Client: My target is a winged helix-turn-helix domain-containing protein from Gemmiger, possibly just one domain of it: MLPTQTECPLQYADIELWPDGRTLQHGVPVALSPTERALLAAFILQAGRALSRRQLLAQVWGVAGGLRTRTVDIHVNHLRRKLGPGLRLVTVFGVGYRLEREG

My starting binder is this nanobody: QVQLQESGGGLVQPGGSLRLSCAASGRTLSYYSVSWFRQAPGKEREFVAVAKPFGGGAFYADSVQGRFTVSRDDAKNTVYLQMNSLKPEDTAVYYCAIAILGGGGELVDYWGQGTQVTVSA

Folding the sequences together gives this model.
């Protein structure tokens, strides 16, 4: 038991995402896939910014070539369903998605 | 701000193996996909592999599929590239990279300095 990293979660509203992948909402675990966790992290780290589907592909899936931007939409829908309206993840038509800043 | 440092390169005969490391400081890698790229002399930098966070697996360029393996040790803030069955065409400087959106909204790539891999008879 020798974690050497500072245990500091990413936080948004009542959601916590820890470096080891643990995801809590109001203190209760939420089951997210690895890709859903990575997508959530990208949005929390970039709160307030509209992120294009191609930016999200590059950041979350990496530079892999051949991936369709629809993959992003599928995972965003999963995040919205699993975390509910407390995750203020809005569609910015013609641009992509934005997680609204808190407050 | 993130700083990446590659290590583990060297001279090896065809068919040999090397393990590259990419150590990060200034920012945890836990949330990011980390990619490996390589650049041979006179050629453009090309994608090699990506290690996805949270146990999300990896993706490889066709030219290295089955021979190279990426892995992560998030506790050490380090990503590895295990290169087996090396061929002369794998000779290149290898870089690790992550992409982060900058303050102006543009995607900013952070790259290490690179480590040389030479495969020759």
């Amino acid at each position: 038991m020798l974690p050497t990293q500072t245990e500091c979660p990413l936080q948004y509203a009542d959601i916590e995402l820890w470096p080891d992948g643990r995801t809590l909402q109001h203190g209760v675990p939420v089951a997210l896939s690895p890709t859903e966790r990575a997508l959530l992290a990208a949005f929390i780290l970039q709160a307030g910014r509209a992120l294009s589907r191609r930016q999200l592909l590059a950041q979350v899936w990496g530079v892999a070539g051949g991936l369709r931007t629809r993959t992003v939409d599928i995972h965003v829908n999963h995040l919205r369903r699993k975390l509910g309206p407390g995750l203020r993840l809005v569609t910015v038509f013609g641009v992509g998605y934005r997680l609204e800043r808190e407050g | 701000q993130v700083q990446l440092q590659e290590s583990g390169g060297g001279l090896v005969q065809p068919g040999g193996s090397l393990r590259l490391s990419c150590a990060a400081s200034g920012r945890t890698l836990s949330y990011y996909s980390v990619s490996w790229f390589r650049q041979a002399p006179g050629k453009e930098r090309e994608f090699v592999a990506v290690a996805k966070p949270f146990g999300g697996g990896a993706f490889y360029a066709d030219s290295v599929q089955g021979r190279f393996t990426v892995s992560r040790d998030d506790a050490k803030n380090t990503v590895y590239l295990q290169m087996n069955s090396l061929k002369p065409e794998d000779t290149a400087v290898y870089y690790c990279a992550i992409a982060i959106l900058g303050g102006g909204g543009e995607l900013v790539d952070y790259w290490g300095q690179g480590t040389q891999v030479t495969v020759s008879a």

Where does it sit?

Consultant: Its CDR1 loop meets a largely hydrophobic target patch including Leu10, Leu17, Trp18 and Leu45. CDR2 reaches target Pro34, Ala38 and Trp61, while CDR3 lies against target Gln46 and Gln55. All structures and binding outcomes here are computed, not measured. Numbering runs sequentially along each chain, without an antibody scheme.

Client: What does the binder mutation Thr28Ala do in CDR1?

Consultant: Thr28 has no lasting contact with the target. Even so, the model finds this variant less likely to bind and cannot place it confidently. The contacts don't explain why. The starting design remains the reference, meaning the best so far.

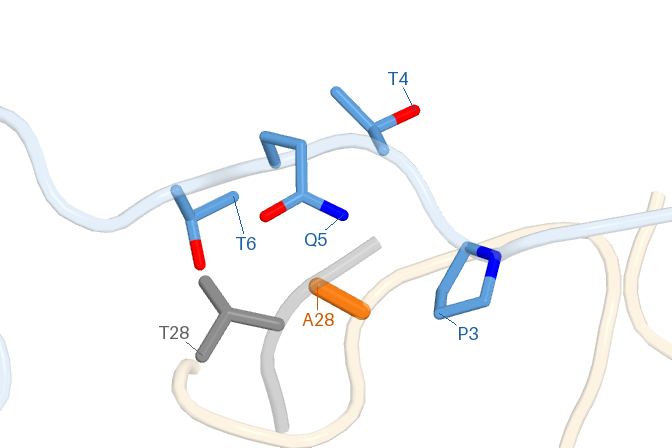
Thr28Ala near target Pro3 to Thr6, with the old side chain gray, the new one orange and target residues blue. Dashes in these pictures mark polar contacts in a single prediction; the description keeps to bonds found in a majority of the models.

Client: And Ala99Ser, in CDR3?

Consultant: Ala99 only grazes target Gln59. With serine, binding is more likely by the model, so this becomes the reference. Ser99 brushes target Ala58 as well as Gln59, and a small polar group may suit the neighboring glutamine.

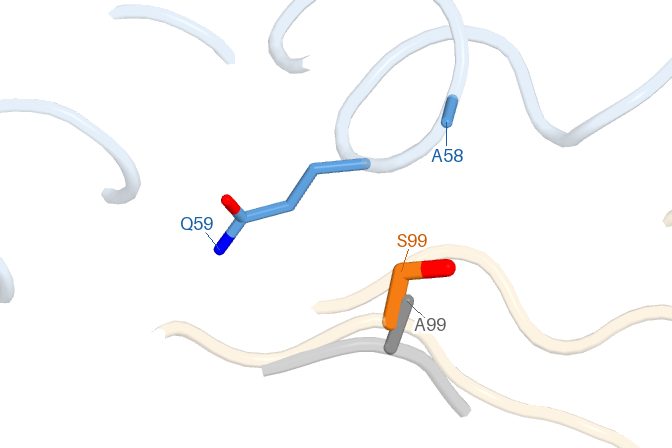
Ala99Ser beside target Ala58 and Gln59.

Client: What about Ser30Met, in CDR1?

Consultant: Ser30 rests on target Pro19. The model rates the variant less likely to bind. Methionine keeps that contact, while binder Phe54 shifts from target Gly21 to Pro19 and backbone hydrogen bonds appear elsewhere. None of this clearly explains the decline.

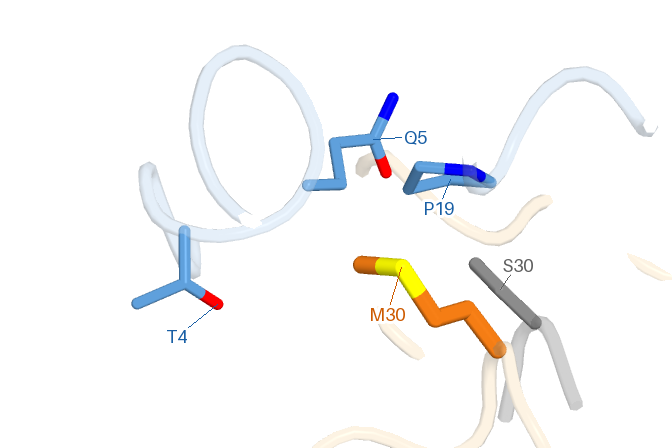
Ser30Met with target Thr4, Gln5 and Pro19.

Client: How does Pro53Ala fare in CDR2?

Consultant: Pro53 lies against target Ala38. Binding becomes less likely in the model. Alanine only skims target Pro34 and Ala38, so the proline ring probably supplies useful packing or holds the loop's shape.

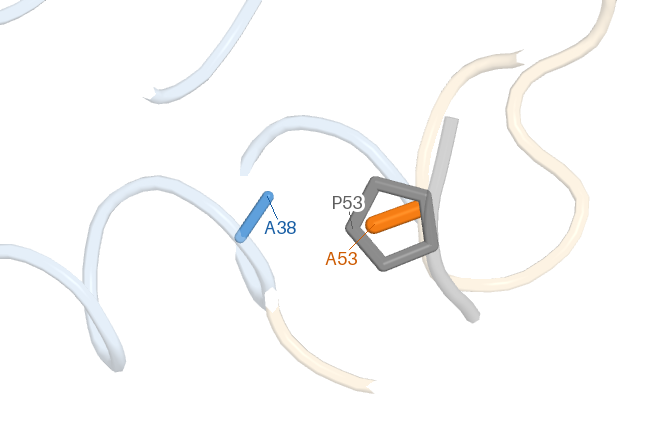
Pro53Ala next to target Ala38.

Client: And Gly56Arg, in the same loop?

Consultant: Gly56 lightly touches target Pro34. This variant is far less likely to bind, by the model, and has no reliable placement. The loop may need glycine's flexibility, or lack room for a long, charged side chain.

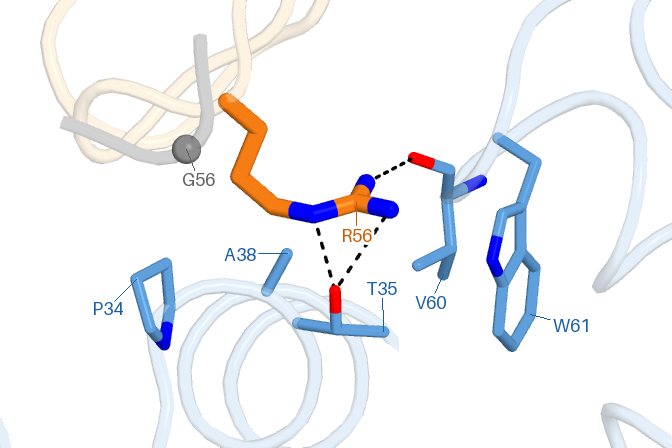
Gly56Arg with target Pro34, Thr35, Ala38, Val60 and Trp61.

Client: What happens with Leu101Ser, in CDR3?

Consultant: Leu101 presses against target Gln46, Arg49 and Leu51. The model judges the variant far more likely to bind, making Ala99Ser/Leu101Ser the reference. The backbone of Ser101 hydrogen-bonds to target Arg49, Gln55 and Gln59. Binder Gly102 adds a backbone bond to target Gln55, and binder Ser99 settles against target Ala58 and Gln59. Removing a greasy side chain from these polar surroundings plausibly lets the loop's backbone approach.

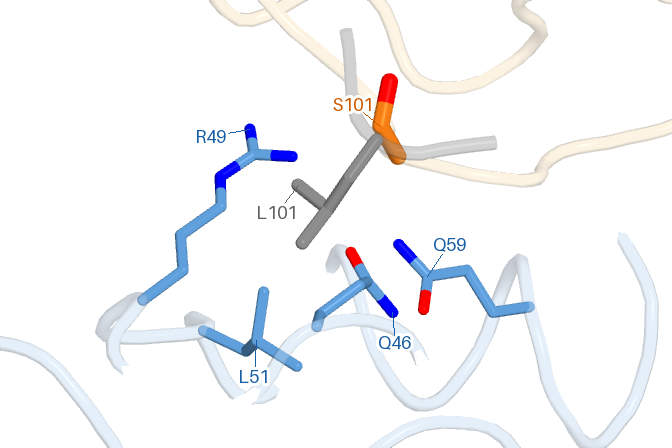
Leu101Ser among target Gln46, Arg49, Leu51 and Gln59.

Client: What about Val50Leu, in CDR2?

Consultant: Val50 sits against target Gly62. Leucine leaves the nanobody far less likely to bind, according to the model. It touches target Trp61 as well as Gly62, but binder Ser99 loses its packing against target Ala58 and Gln59. The altered shape may disturb how CDR3 seats.

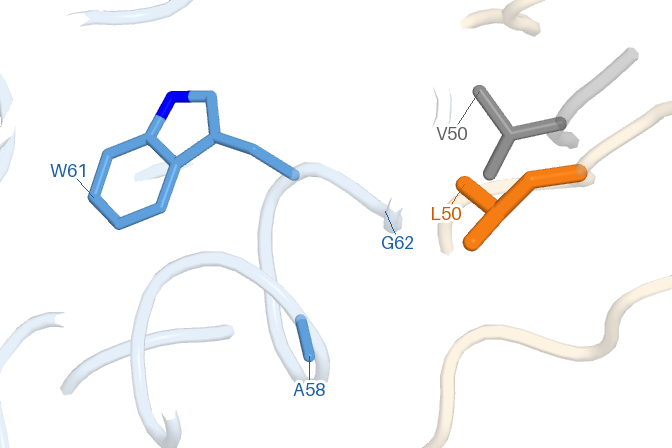
Val50Leu with target Ala58, Trp61 and Gly62.

Client: And Ser33Phe, in CDR1?

Consultant: Ser33 hydrogen-bonds to the backbone of target Val60. By the model, binding is far less likely, and no trustworthy arrangement emerges. Phenylalanine lacks the hydroxyl for that bond and probably crowds the target backbone.

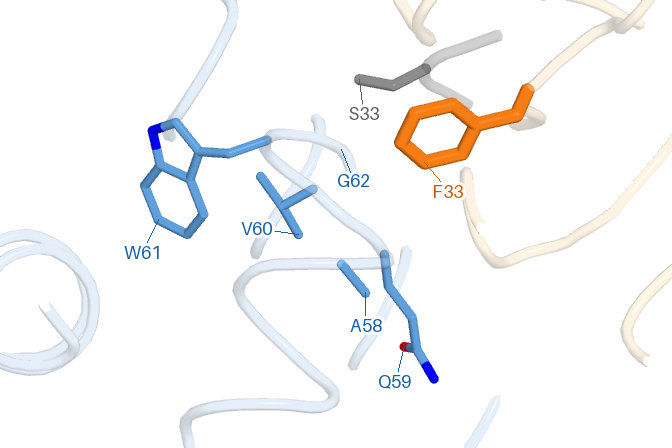
Ser33Phe alongside target Ala58 to Gly62.

Client: What does Val108Tyr do in CDR3?

Consultant: Val108 contacts target Val63. The variant is more likely to bind, by the model, and the mutation joins the reference. Tyr108 lies against target Ala58 and hydrogen-bonds to the backbone of target Gly62 and Val63. Binder Ile100 and Ser101 gain bonds to target Gln59 and Arg49 respectively, though binder Gly102 loses its bond. Tyrosine seems to suit this spot by offering both a packing ring and a far-reaching hydroxyl.

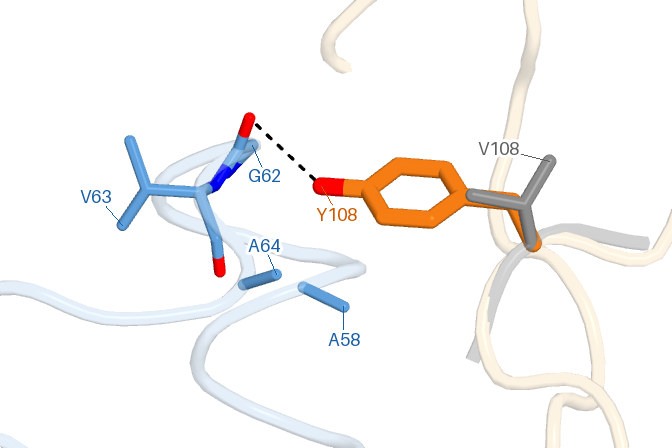
Val108Tyr with target Ala58, Gly62, Val63 and Ala64.

Client: How about Ser101Arg?

Consultant: In the reference, Ser101 hydrogen-bonds to target Arg49 and, through its backbone, to target Gln55 and Gln59. The model finds arginine about as likely to bind, so serine stays. Arg101 makes backbone bonds to all three and leans on Arg49, while binder Gly102 regains its bond. Since a long side chain is tolerated, polarity and backbone bonding probably matter more here than size.

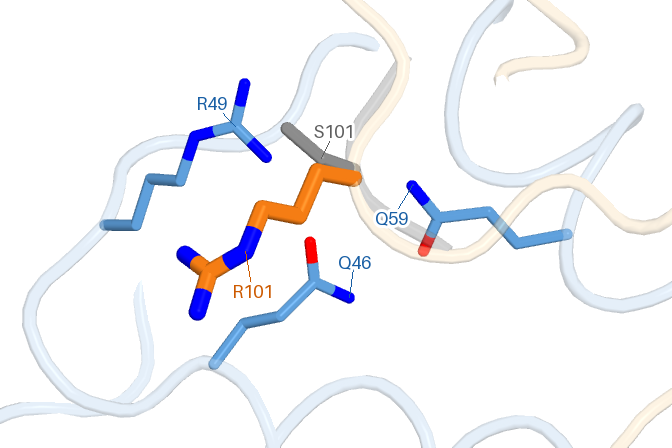
Ser101Arg near target Gln46, Arg49 and Gln59.

Client: And Tyr31Asp, in CDR1?

Consultant: Tyr31 nestles among target Leu10, Leu17, Trp18, Pro19 and Ala41, hydrogen-bonding to the Leu17 backbone. Aspartate makes binding far less likely in the model, with no dependable pose. A short, charged group presumably cannot replace a ring in this hydrophobic patch, where shedding its water is costly.

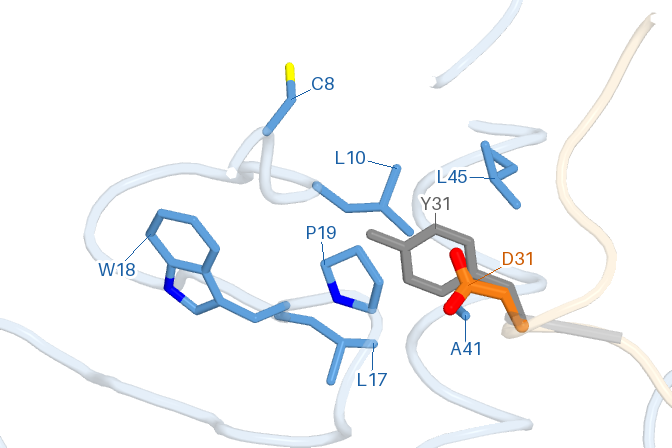
Tyr31Asp, overlaid on the reference pose, with target Leu10, Leu17, Trp18, Pro19 and Ala41.

Client: What about Val50Tyr?

Consultant: Val50 still rests on target Gly62. This variant comes out of the model less likely to bind. Tyr50 touches target Trp61 and Gly62 and bonds to the Trp61 backbone. Binder Lys52 gains a bond to target Thr35, but binder Ser101 loses its bond to target Arg49. Both larger replacements cost CDR3 contacts, which suggests valine fits best, though size alone cannot explain leucine's steeper fall.

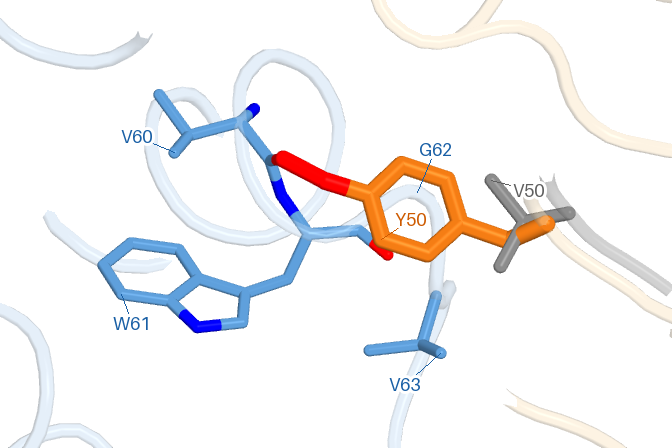
Val50Tyr beside target Val60 to Val63.

Client: And Tyr31Phe?

Consultant: Tyr31 has its hydrophobic contacts and its bond to the backbone of target Leu17. The modelled likelihood of binding is essentially unchanged, and the reference keeps tyrosine. Phe31 holds the same packing partners without the bond, while binder Leu107 loses contact with target Arg54. Taken with the aspartate variant, this suggests the ring matters much more than the hydroxyl.

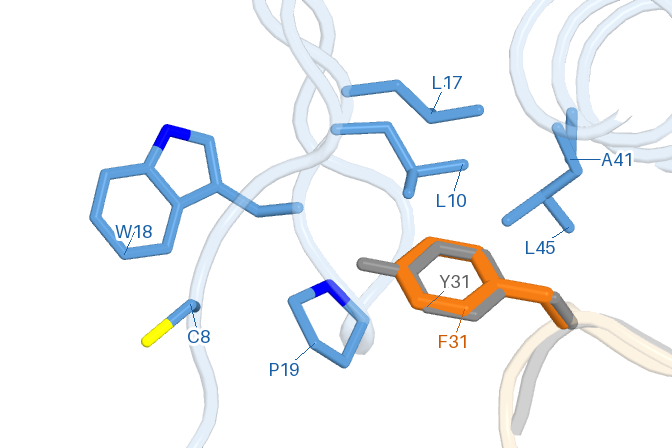
Tyr31Phe among target Leu10, Leu17, Trp18, Pro19 and Ala41.

Client: What does Tyr32Asp do next door?

Consultant: Tyr32 leans on target Leu45. The model considers this variant far less likely to bind. Asp32 makes no persistent target contact, so covering that leucine with a nonpolar surface appears important.

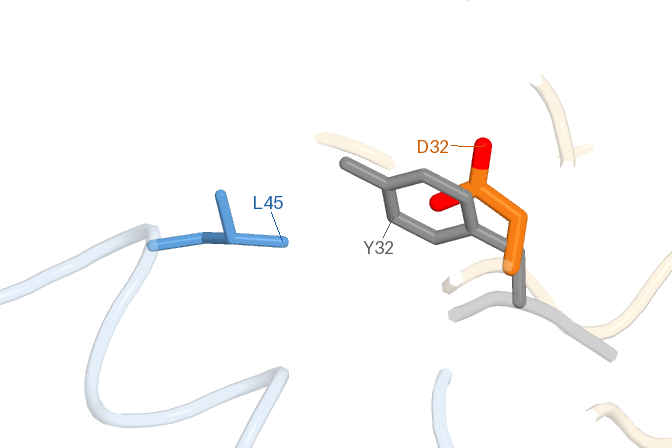
Tyr32Asp next to target Leu45.

Client: How does Ser99Pro fare?

Consultant: Ser99 fits against target Ala58 and Gln59. With proline, the nanobody is less likely to bind, by the model. Pro99 keeps both contacts and adds a backbone bond to Gln59. However, binder Ser33 switches its bond from target Val60 to Gln59, and binder Ser35 and Ile100 lose theirs to target Gly62 and Gln59. Despite some gains elsewhere, proline's rigidity may distort this network.

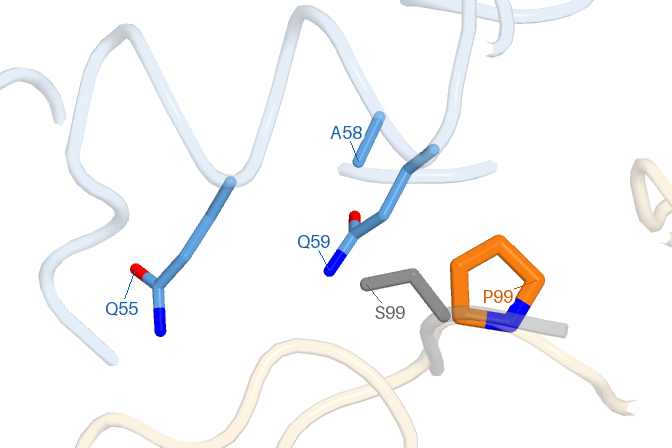
Ser99Pro with target Gln55, Ala58 and Gln59.

Client: What about Thr28Ser?

Consultant: Thr28 still has no stable partner on the target. Binding is about equally likely in the model, so threonine stays. Ser28 finds no partner either, and binder Ser101 loses its bond to target Arg49. Serine keeps the hydroxyl that alanine lacks, which might support CDR1's own shape.

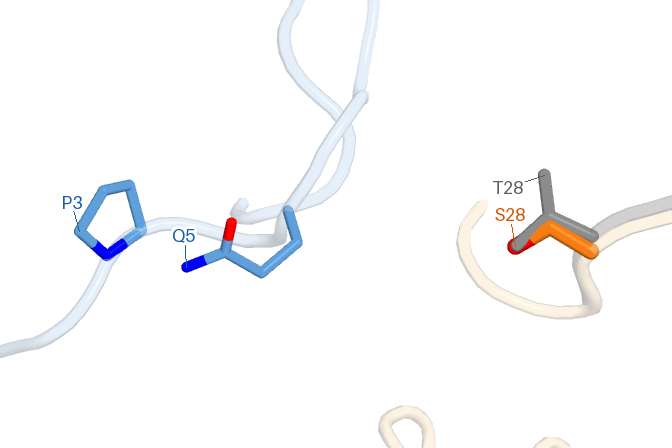
Thr28Ser near target Pro3 and Gln5.

Client: And Gly26Arg, also in CDR1?

Consultant: Gly26 makes no sustained target contact. The model sees the variant as roughly as likely to bind, and the reference stands. Arg26 doesn't engage the target either, perhaps because it faces solvent.

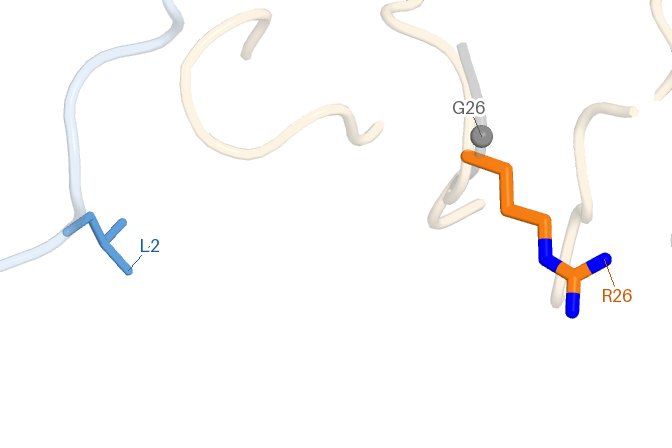
Gly26Arg with target Leu2.

Client: Which design is best overall?

Consultant: Ala99Ser/Leu101Ser/Val108Tyr, with all three mutations in CDR3. By the model, it is far more likely to bind than the starting design, and its interface is confidently predicted. Its sequence is: QVQLQESGGGLVQPGGSLRLSCAASGRTLSYYSVSWFRQAPGKEREFVAVAKPFGGGAFYADSVQGRFTVSRDDAKNTVYLQMNSLKPEDTAVYYCAISISGGGGELYDYWGQGTQVTVSA

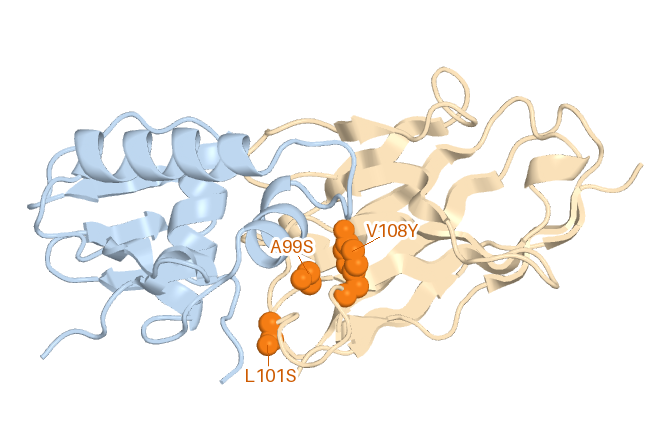
The final complex, with the target pale blue, the binder pale orange and the Ala99Ser/Leu101Ser/Val108Tyr side chains as orange spheres.

Client: So what does this target want from a binder?

Consultant: The predictions favor aromatic cover for its hydrophobic patch: tyrosine or phenylalanine at binder position 31, and Tyr32 over target Leu45. Around target Arg49, Gln55 and Gln59, they favor a polar CDR3 that bonds through its backbone, with serine at 99 and serine or arginine at 101. The target backbone from Val60 to Val63 is best met by the hydroxyls of binder Ser33, Ser35 and Tyr108. Binder Phe47, Phe54 and Phe59 add packing, though no variant tests them.

They also favor keeping the binder's Ser30, Val50, Pro53 and Gly56, with threonine or serine at 28. The choices to avoid are aspartate at 31 or 32, a bulky ring at 33, larger residues at 50, arginine at 56, proline at 99 and leucine at 101.